The starting design is a 120-residue nanobody modelled against helices of its target, prefoldin subunit alpha from a Nitrososphaeria archaeon.

Target sequence: MNIYSLQQLEIKGVESLSSLEEQLNRAIGELQLLDQLINDVRARITTLQAIAAEHEGALNFVEELIKTESGMKVLLPIGGGNYVHAEIVDKDKIEVSVGAGIVITKTPAEGREIIEKRRENLLQAIQNFEQRLQQYLNRAEELKSIIEVLSEKIREAGVRK

Starting nanobody: EVQLVESGGGLVQAGGSLRLSCAASGFTVGSANMYWYRQAPGKEREWVAAIRKDGSTKYADSVKGRFTISRDNSKNTVYLQMNSLKPEDTAVYYCNVMLFISIADLGDYWGQGTQVTVSS

A model of the two together, with the target as the first chain:
């Protein structure tokens, strides 16, 4: 049910108080479900954005590795926002994840291409979830309008209670 | 925090007039449907008037032609102009709004009320 359909019923005629209350309860229930779906989708987007940012960092590192002749000095993260100083010993090899904790050895140029493709796929997934999020938000706004109309009708009729 | 504060009530002779005010905070009165209710001693609370977001108004039959609801968005205030008052209009008058606090959380807000007493 949408706001236009509800307005058309109002024009045509008469709604019982119990029918209005039933419609209100259904609209509230749907809005509550949408709230849960919205929160879930937002959490998924946040997770994917963090993974995409890691891939961008990896690409930046690999591009620097390609440019460097030898002895590339780096800050190696050890967790909790802490680092140690390190030096790259083999600039011609990187280990690229293929899932399940398994890595394969690639050249930096080959690894860059693989990581770049994965980042592109992550960005596409984020875009798809953002479109779904917008659809949920639009429906939620429509339901709020329906609830406002139903609440007005009930309150205007409900002076005895 | 959403708050509604009514004022302007008092004692008036039959045939007289009063203007009630509902000062709102925590939301914009122009963005919501706003209502006046009243409750006479020993009776249930009853709807009196509405002003909708679009500015349209609606009245209970018992007050139509005598009461006028309006708003001033610059003062964030809703008014009830009550003319040709009758003893039957004696009641506590309440301002009301329903607002979404979050996507699924609908709040129902009432002021403390203002007493109107119409003597014969």
């Amino acid at each position: 049910m949408n706001i236009y359909s509800l307005q058309q019923l109002e024009i045509k005629g008469v709604e019982s108080l119990s029918s209005l209350e039933e419609q209100l309860n259904r609209a509230i229930g749907e809005l509550q479900l949408l709230d849960q779906l919205i929160n879930d989708v937002r959490a998924r987007i946040t997770t994917l954005q963090a993974i995409a940012a890691e891939h961008e960092g990896a690409l930046n590192f690999v591009e620097e590795l390609i440019k460097t002749e030898s002895g590339m000095k780096v800050l190696l993260p050890i967790g909790g926002g802490n680092y140690v100083h390190a030096e790259i010993v083999d600039k011609d090899k990187i280990e690229v994840s293929v899932g399940a904790g398994i890595v394969i050895t690639k050249t930096p140029a080959e690894g860059r291409e693989i990581i770049e493709k994965r980042r592109e796929n992550l960005l596409q997934a984020i875009q798809n979830f953002e479109q779904r999020l917008q659809q949920y938000l639009n429906r939620a706004e429509e339901l709020k309008s329906i609830i406002e109309v139903l609440s007005e009708k009930i309150r205007e009729a409900g002076v005895r209670k | 925090e959403v708050q509604l504060v009514e004022s302007g009530g008092g004692l008036v002779q039959a045939g007289g007039s009063l203007r009630l005010s509902c000062a709102a905070s925590g939301f914009t009165v122009g963005s919501a449907n706003m209502y006046w209710y009243r409750q006479a001693p020993g009776k249930e609370r009853e709807w009196v008037a509405a002003i909708r977001k679009d500015g349209s108004t609606k009245y209970a039959d018992s007050v139509k032609g005598r009461f006028t609801i309006s708003r001033d968005n610059s003062k964030n205030t809703v008014y009830l102009q009550m003319n040709s008052l009758k003893p039957e209009d004696t009641a506590v008058y309440y301002c009301n709004v329903m607002l979404f606090i979050s996507i699924a959380d609908l709040g129902d807000y009432w002021g403390q009320g203002t007493q109107v007493t119409v003597s014969s």

Residues are numbered sequentially along each chain, not by an antibody scheme. The nanobody's CDR3 loop lays F100, I103 and A104 on a largely hydrophobic patch around target L31, I38 and I147. In CDR2, R52, K53 and K58 form salt bridges with the target's acidic stretch of E148, E152 and E156. Binder Y35 rests on target E152, while binder Y37, M98 and D108 meet target R155.

Every structure and effect described here is computed, and none comes from a binding measurement. Each variant is compared with the incumbent, the best design so far. Substitutions always refer to the nanobody.

## Variant 1: positions 33 and 52

What does N33L/R52H do to the starting design?

Prediction: Binding is expected to stay about the same. In CDR1, N33 only grazes target E152, whereas leucine packs against it. In CDR2, R52 forms salt bridges with target E152 and E156; the shorter, mostly uncharged histidine keeps packing on E152 and hydrogen-bonds to it instead. Binder E44 and K58 also lose some contacts. Gains and losses may cancel, and the starting design remains the incumbent.

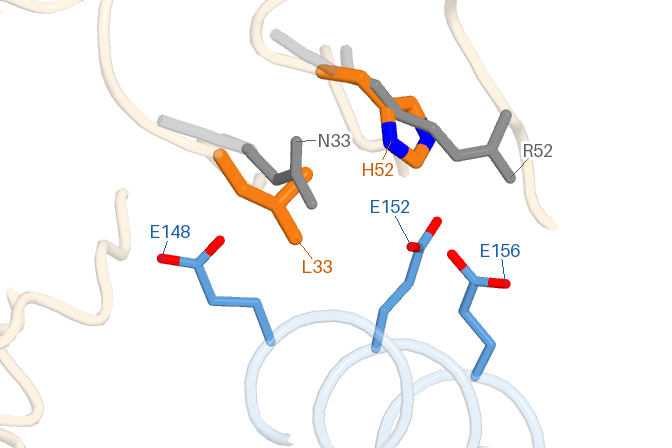
N33L/R52H near target E148, E152 and E156, with old side chains gray, new ones orange and target residues blue. Dashes in these pictures mark polar contacts in a single prediction; only those that persist from model to model count as bonds in the text.

## Variant 2: positions 98 and 100

How does M98W/F100E fare in CDR3?

Prediction: The pair is predicted to impair binding severely. M98 lies against target S151 and R155, and F100 against L31, K144 and I147. The variant has no reliable placement, so its new contacts are unknown. Tryptophan may be too bulky, or glutamate too costly to bury among hydrocarbon groups.

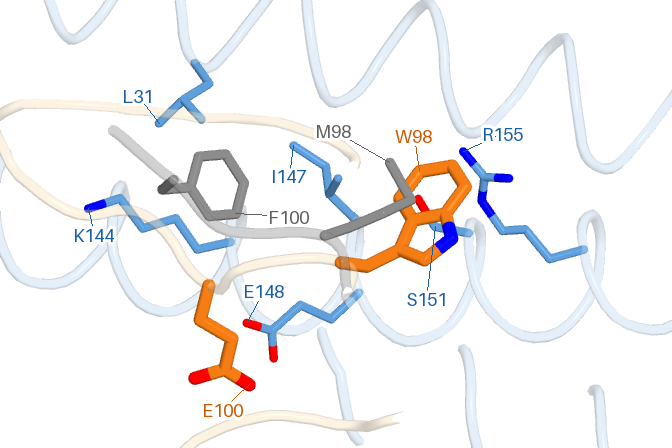
M98W/F100E laid onto the earlier pose, with target L31, K144, I147, E148, S151 and R155.

## Variant 3: positions 35 and 96

What follows from Y35L/N96S?

Prediction: Predicted binding is weaker. Y35 in CDR1 packs against target E152, and N96 at the base of CDR3 brushes R155. The new arrangement is uncertain. Both replacements are smaller and may leave this region underfilled, but their effects cannot be separated.

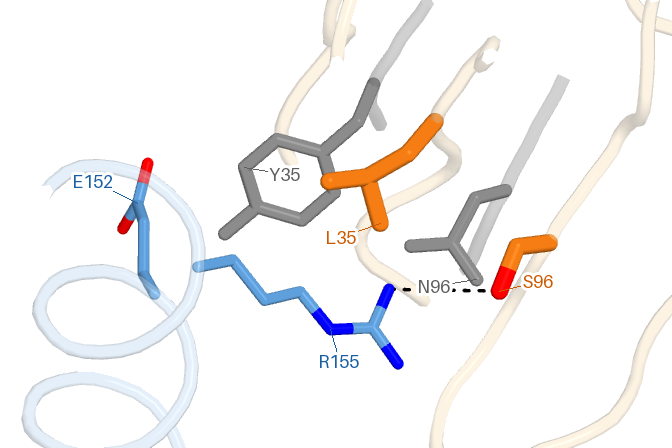
Y35L/N96S with target E152 and R155.

## Variant 4: positions 100 and 104

How does CDR3 respond to F100I/A104L?

Prediction: These substitutions are expected to reduce affinity. Isoleucine removes the flat ring that meets target L31, K144 and I147, while leucine adds bulk where A104 fits against L31, Q32 and D35. No dependable pose emerges. Since both new residues are hydrophobic, shape probably matters at one site or both.

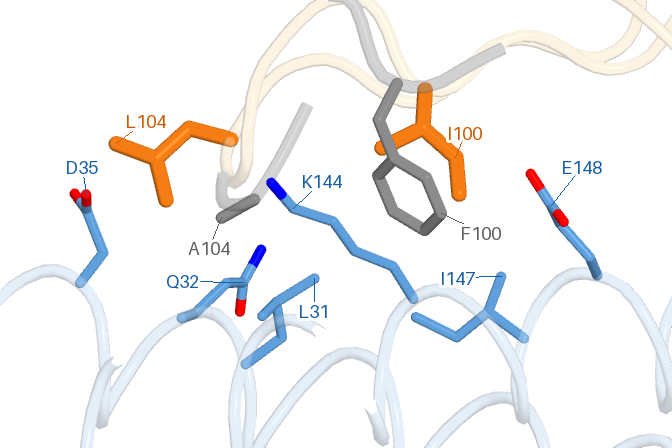
F100I/A104L with target L31, Q32, D35, K144, I147 and E148.

## Variant 5: position 102

What is the effect of S102F?

Prediction: S102F is predicted to diminish binding. This CDR3 serine makes only glancing contact with target K144, and the phenylalanine variant cannot be positioned with confidence. So little contact explains little, though a larger side chain might disturb the loop's shape.

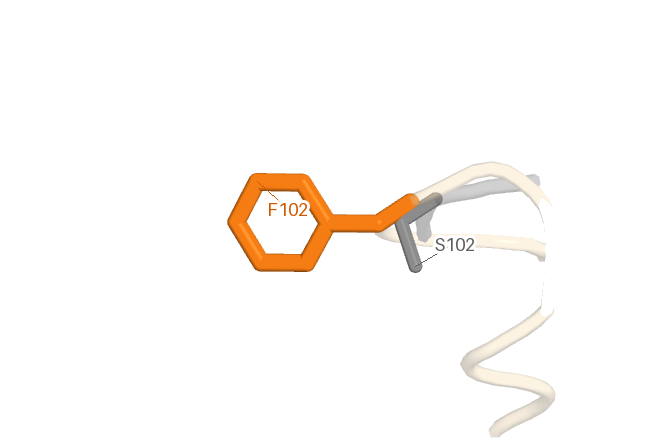
S102F, with no target residue close enough to be drawn.

## Variant 6: positions 100 and 103

What happens with F100V/I103F?

Prediction: Predicted binding is much weaker. Valine shrinks the side chain facing target L31 and I147, and phenylalanine enlarges the one lying on L31, D35 and I38. The resulting complex is poorly defined. Moving the aromatic ring along CDR3 may leave a gap at one site and crowd the other.

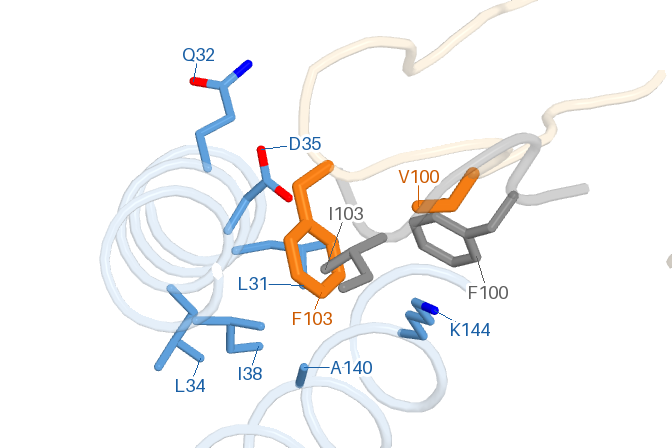
F100V/I103F with target L31, Q32, L34, D35, I38, A140 and K144.

## Variant 7: positions 96 and 100

How does N96Y/F100K compare with the incumbent?

Prediction: This combination is predicted to be strongly deleterious. Tyrosine adds a large ring where N96 just reaches target R155. Lysine puts a positive charge where F100 packs on L31, I147 and the already positive K144. Crowding and charge burial are both plausible, but there is no trustworthy pose to tell them apart.

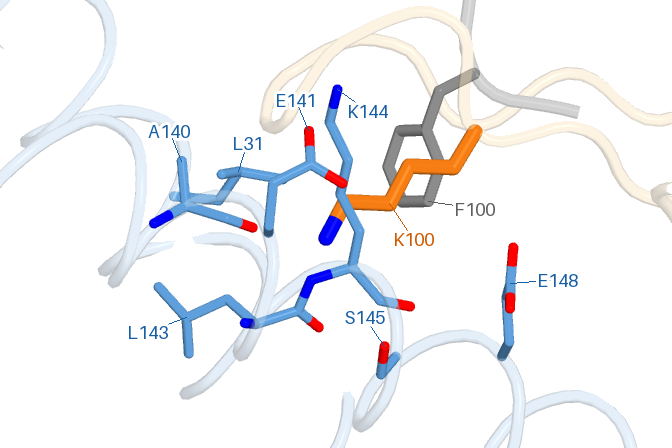
F100K laid onto the earlier pose, with target residues including L31, K144 and E148.

## Variant 8: positions 100 and 106

What does F100W/L106G do to binding?

Prediction: It is predicted to impair binding, and the docking becomes uncertain. Tryptophan keeps position 100 aromatic but may fit poorly among target L31, K144 and I147. Glycine removes L106's light touch on I147 and could loosen CDR3. Either change might be responsible.

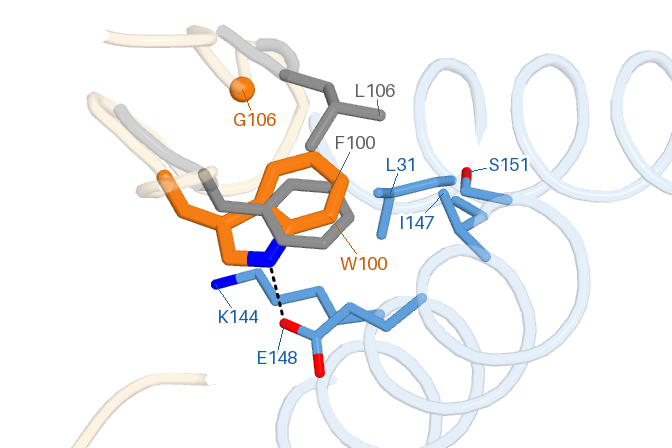
F100W/L106G with target L31, K144, I147, E148 and S151.

## Variant 9: position 102

What is the outcome of S102D?

Prediction: Affinity is expected to fall. Aspartate could in principle pair with target K144, which the serine skims, but no reliable pose supports such a salt bridge. With phenylalanine also unfavorable, the position may resist larger side chains whatever their chemistry.

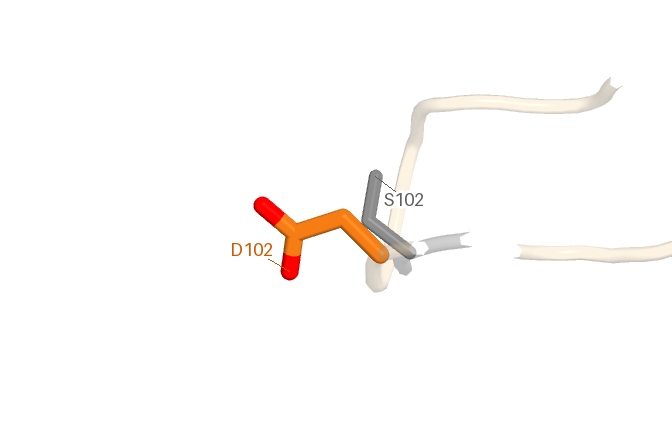
S102D, with no target residue near enough to appear.

## Variant 10: positions 35 and 108

Where does Y35P/D108N leave the design?

Prediction: The pair is expected to reduce affinity sharply. Proline removes the ring resting on target E152 and may distort the nanobody's backbone. Asparagine removes the charge with which D108, in CDR3, pairs with target R155. The variant's placement is unresolved, and neither loss can be singled out.

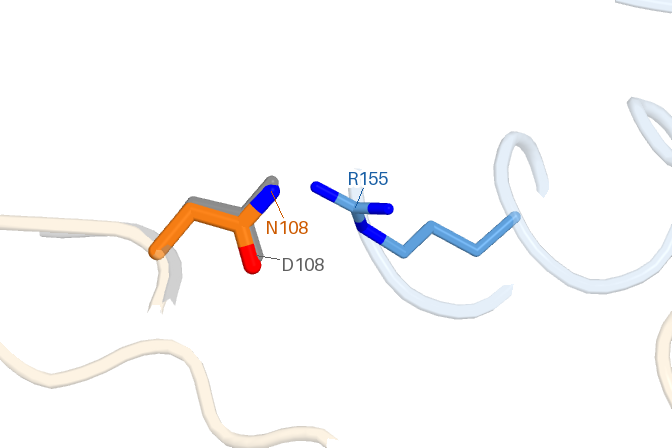
D108N laid onto the earlier pose, beside target R155.

## Variant 11: position 100

What does F100T do by itself?

Prediction: The substitution is predicted to be deleterious. Although the new pose is uncertain, small, polar threonine is unlikely to cover target L31, K144 and I147 as the phenyl ring does. This variant isolates position 100, supporting the idea that its replacement contributes to the earlier predicted losses.

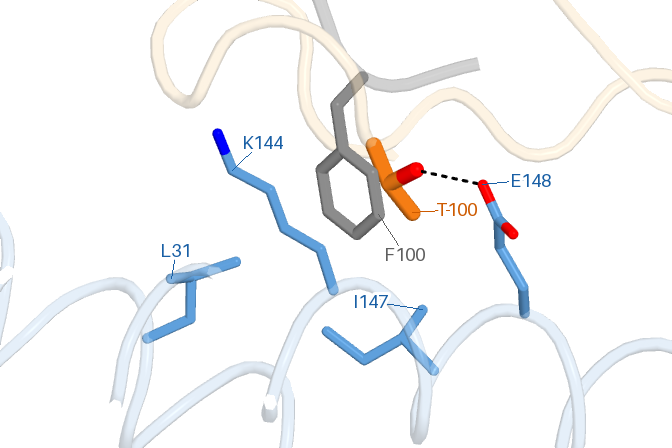
F100T with target L31, K144, I147 and E148.

## Variant 12: position 106

How does L106I affect the interface?

Prediction: L106I is predicted to improve binding. Leucine hardly reaches target I147, whereas isoleucine packs against both I147 and I28. The two side chains have the same size, so branching closer to the backbone probably suits this hydrophobic surface better.

The surrounding contacts shift too. Binder M98 and F100 gain packing on target E148, while M98 leaves R155, R52 loses its salt bridge to E156, and E44 loses its hydrogen bond to the K161 backbone. The L106I design becomes the incumbent.

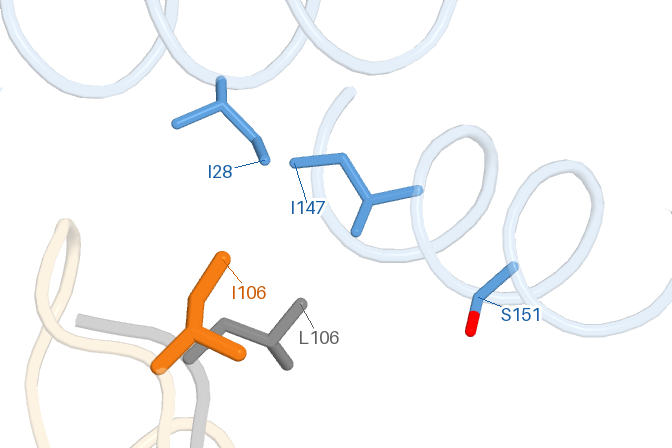
L106I with target I28, I147 and S151.

## Variant 13: position 50

What does A50K do on the L106I background?

Prediction: A50K is predicted to diminish binding greatly. This CDR2 alanine sits at the edge of contact with target E152. Lysine would seem to complement that charge, yet the variant finds no convincing pose. There may be too little room for a long side chain, or too much positive charge beside binder R52 and K58.

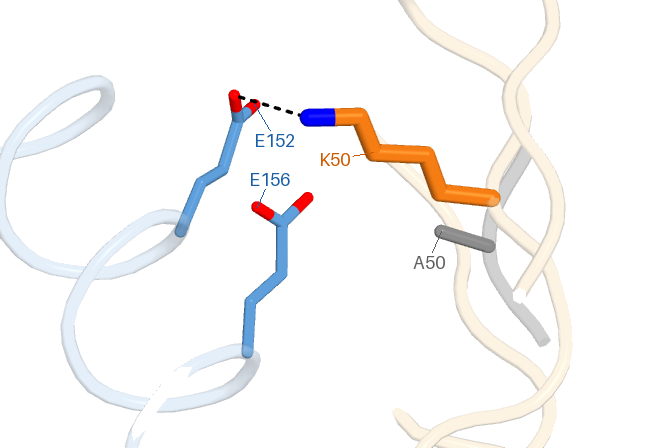
A50K with target E152 and E156.

## Variant 14: positions 52 and 102

What comes of adding R52Y/S102T?

Prediction: Predicted binding is far weaker, with no well-defined complex. Tyrosine cannot reproduce R52's salt bridge to target E152, and threonine enlarges S102, which has no lasting target contact in the incumbent. Histidine at 52 is tolerated alongside N33L, so lost charge may not be the whole explanation. Tyrosine's bulk or threonine's effect on CDR3 could also matter.

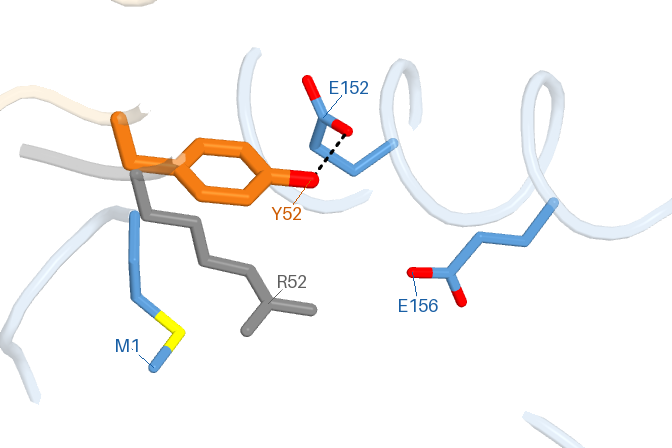
R52Y with target M1, E152 and E156.

## Variant 15: positions 102 and 107

How does the incumbent respond to S102G/G107V?

Prediction: Together these are expected to enhance affinity. Neither original residue holds a persistent target contact. G102 now hydrogen-bonds to target K144 through its backbone, while V107 still has no stable partner on the target. Glycine may allow a loop conformation that larger residues hinder, consistent with the other variants at 102. Valine could also help by stiffening CDR3, so the credit stays with the pair. Both join L106I in the new incumbent.

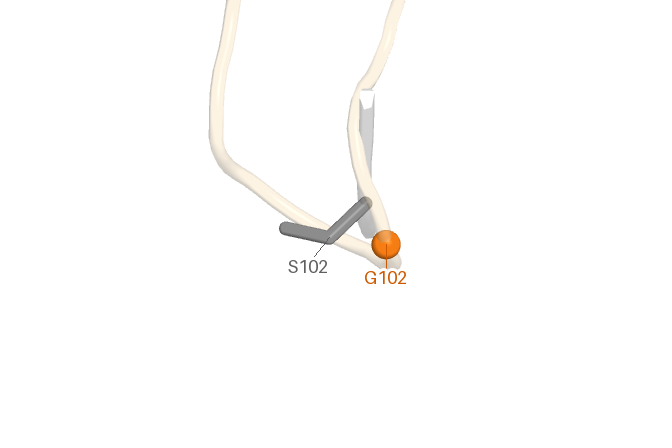
S102G, with no target residue close enough to be shown.

## Variant 16: position 53

What is the effect of K53Q in CDR2?

Prediction: K53Q is predicted to be highly deleterious. K53 forms a salt bridge with target E148, which neutral glutamine cannot maintain. The nanobody adopts a different pose, with Q53 packing on target Q124 and hydrogen-bonding to Q124 and N128. This suggests that the original charge pair helps hold the nanobody in register. The incumbent is retained.

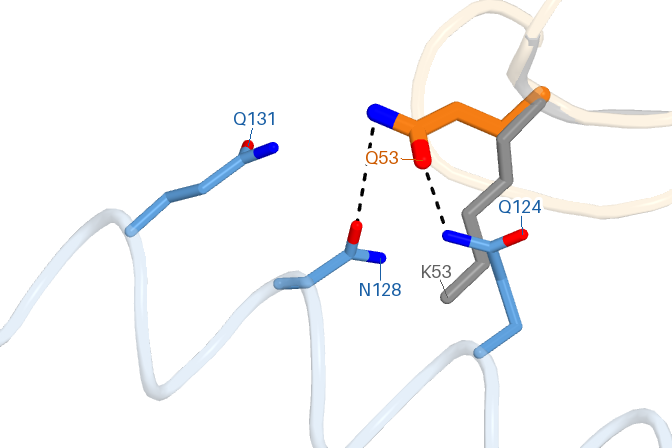
K53Q with the old binder laid onto the new pose, near target Q124, N128 and Q131.

## The resulting design

The best design overall is variant 15, which carries S102G/L106I/G107V. Its predicted binding is much stronger than that of the starting design, although confidence in the modelled interface is only moderate.

Final nanobody: EVQLVESGGGLVQAGGSLRLSCAASGFTVGSANMYWYRQAPGKEREWVAAIRKDGSTKYADSVKGRFTISRDNSKNTVYLQMNSLKPEDTAVYYCNVMLFIGIADIVDYWGQGTQVTVSS

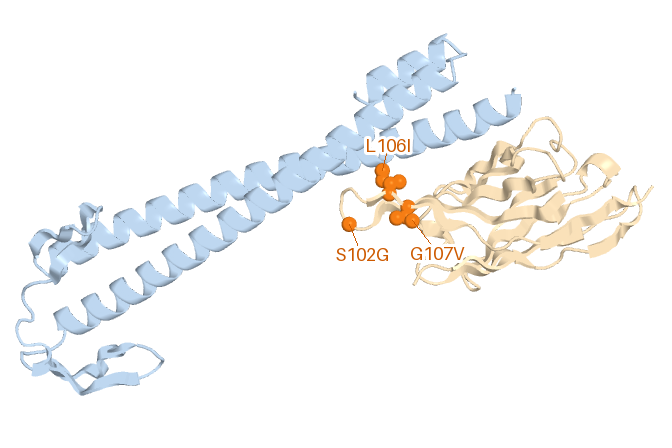
The final complex, with the target pale blue, the binder pale orange and the side chains that differ from the start as orange spheres.

On the hydrophobic patch formed by target I28, L31, I38 and I147, the predictions favor closely fitted nonpolar side chains: phenylalanine at binder position 100 and isoleucine at 106, with I103 and A104 retained. They also favor glycine at 102, whose backbone reaches target K144, in combination with valine at 107.

Along the acidic stretch, they favor well-placed positive charges, most clearly binder K53 opposite target E148, with R52 on E152 and K58 on E156. Target R155 is surrounded by the binder's aromatic Y35, Y37 and W47, a hydrogen bond from N96 and the negative charge of D108, while M98 covers target E148 and S151. These positions carry the modelled interface, though most are not tested singly.

The changes to avoid, on these predictions, are replacing F100, enlarging position 102, neutralizing K53 and putting lysine at 50. An opposite charge nearby on the target is not reason enough to add a charged side chain.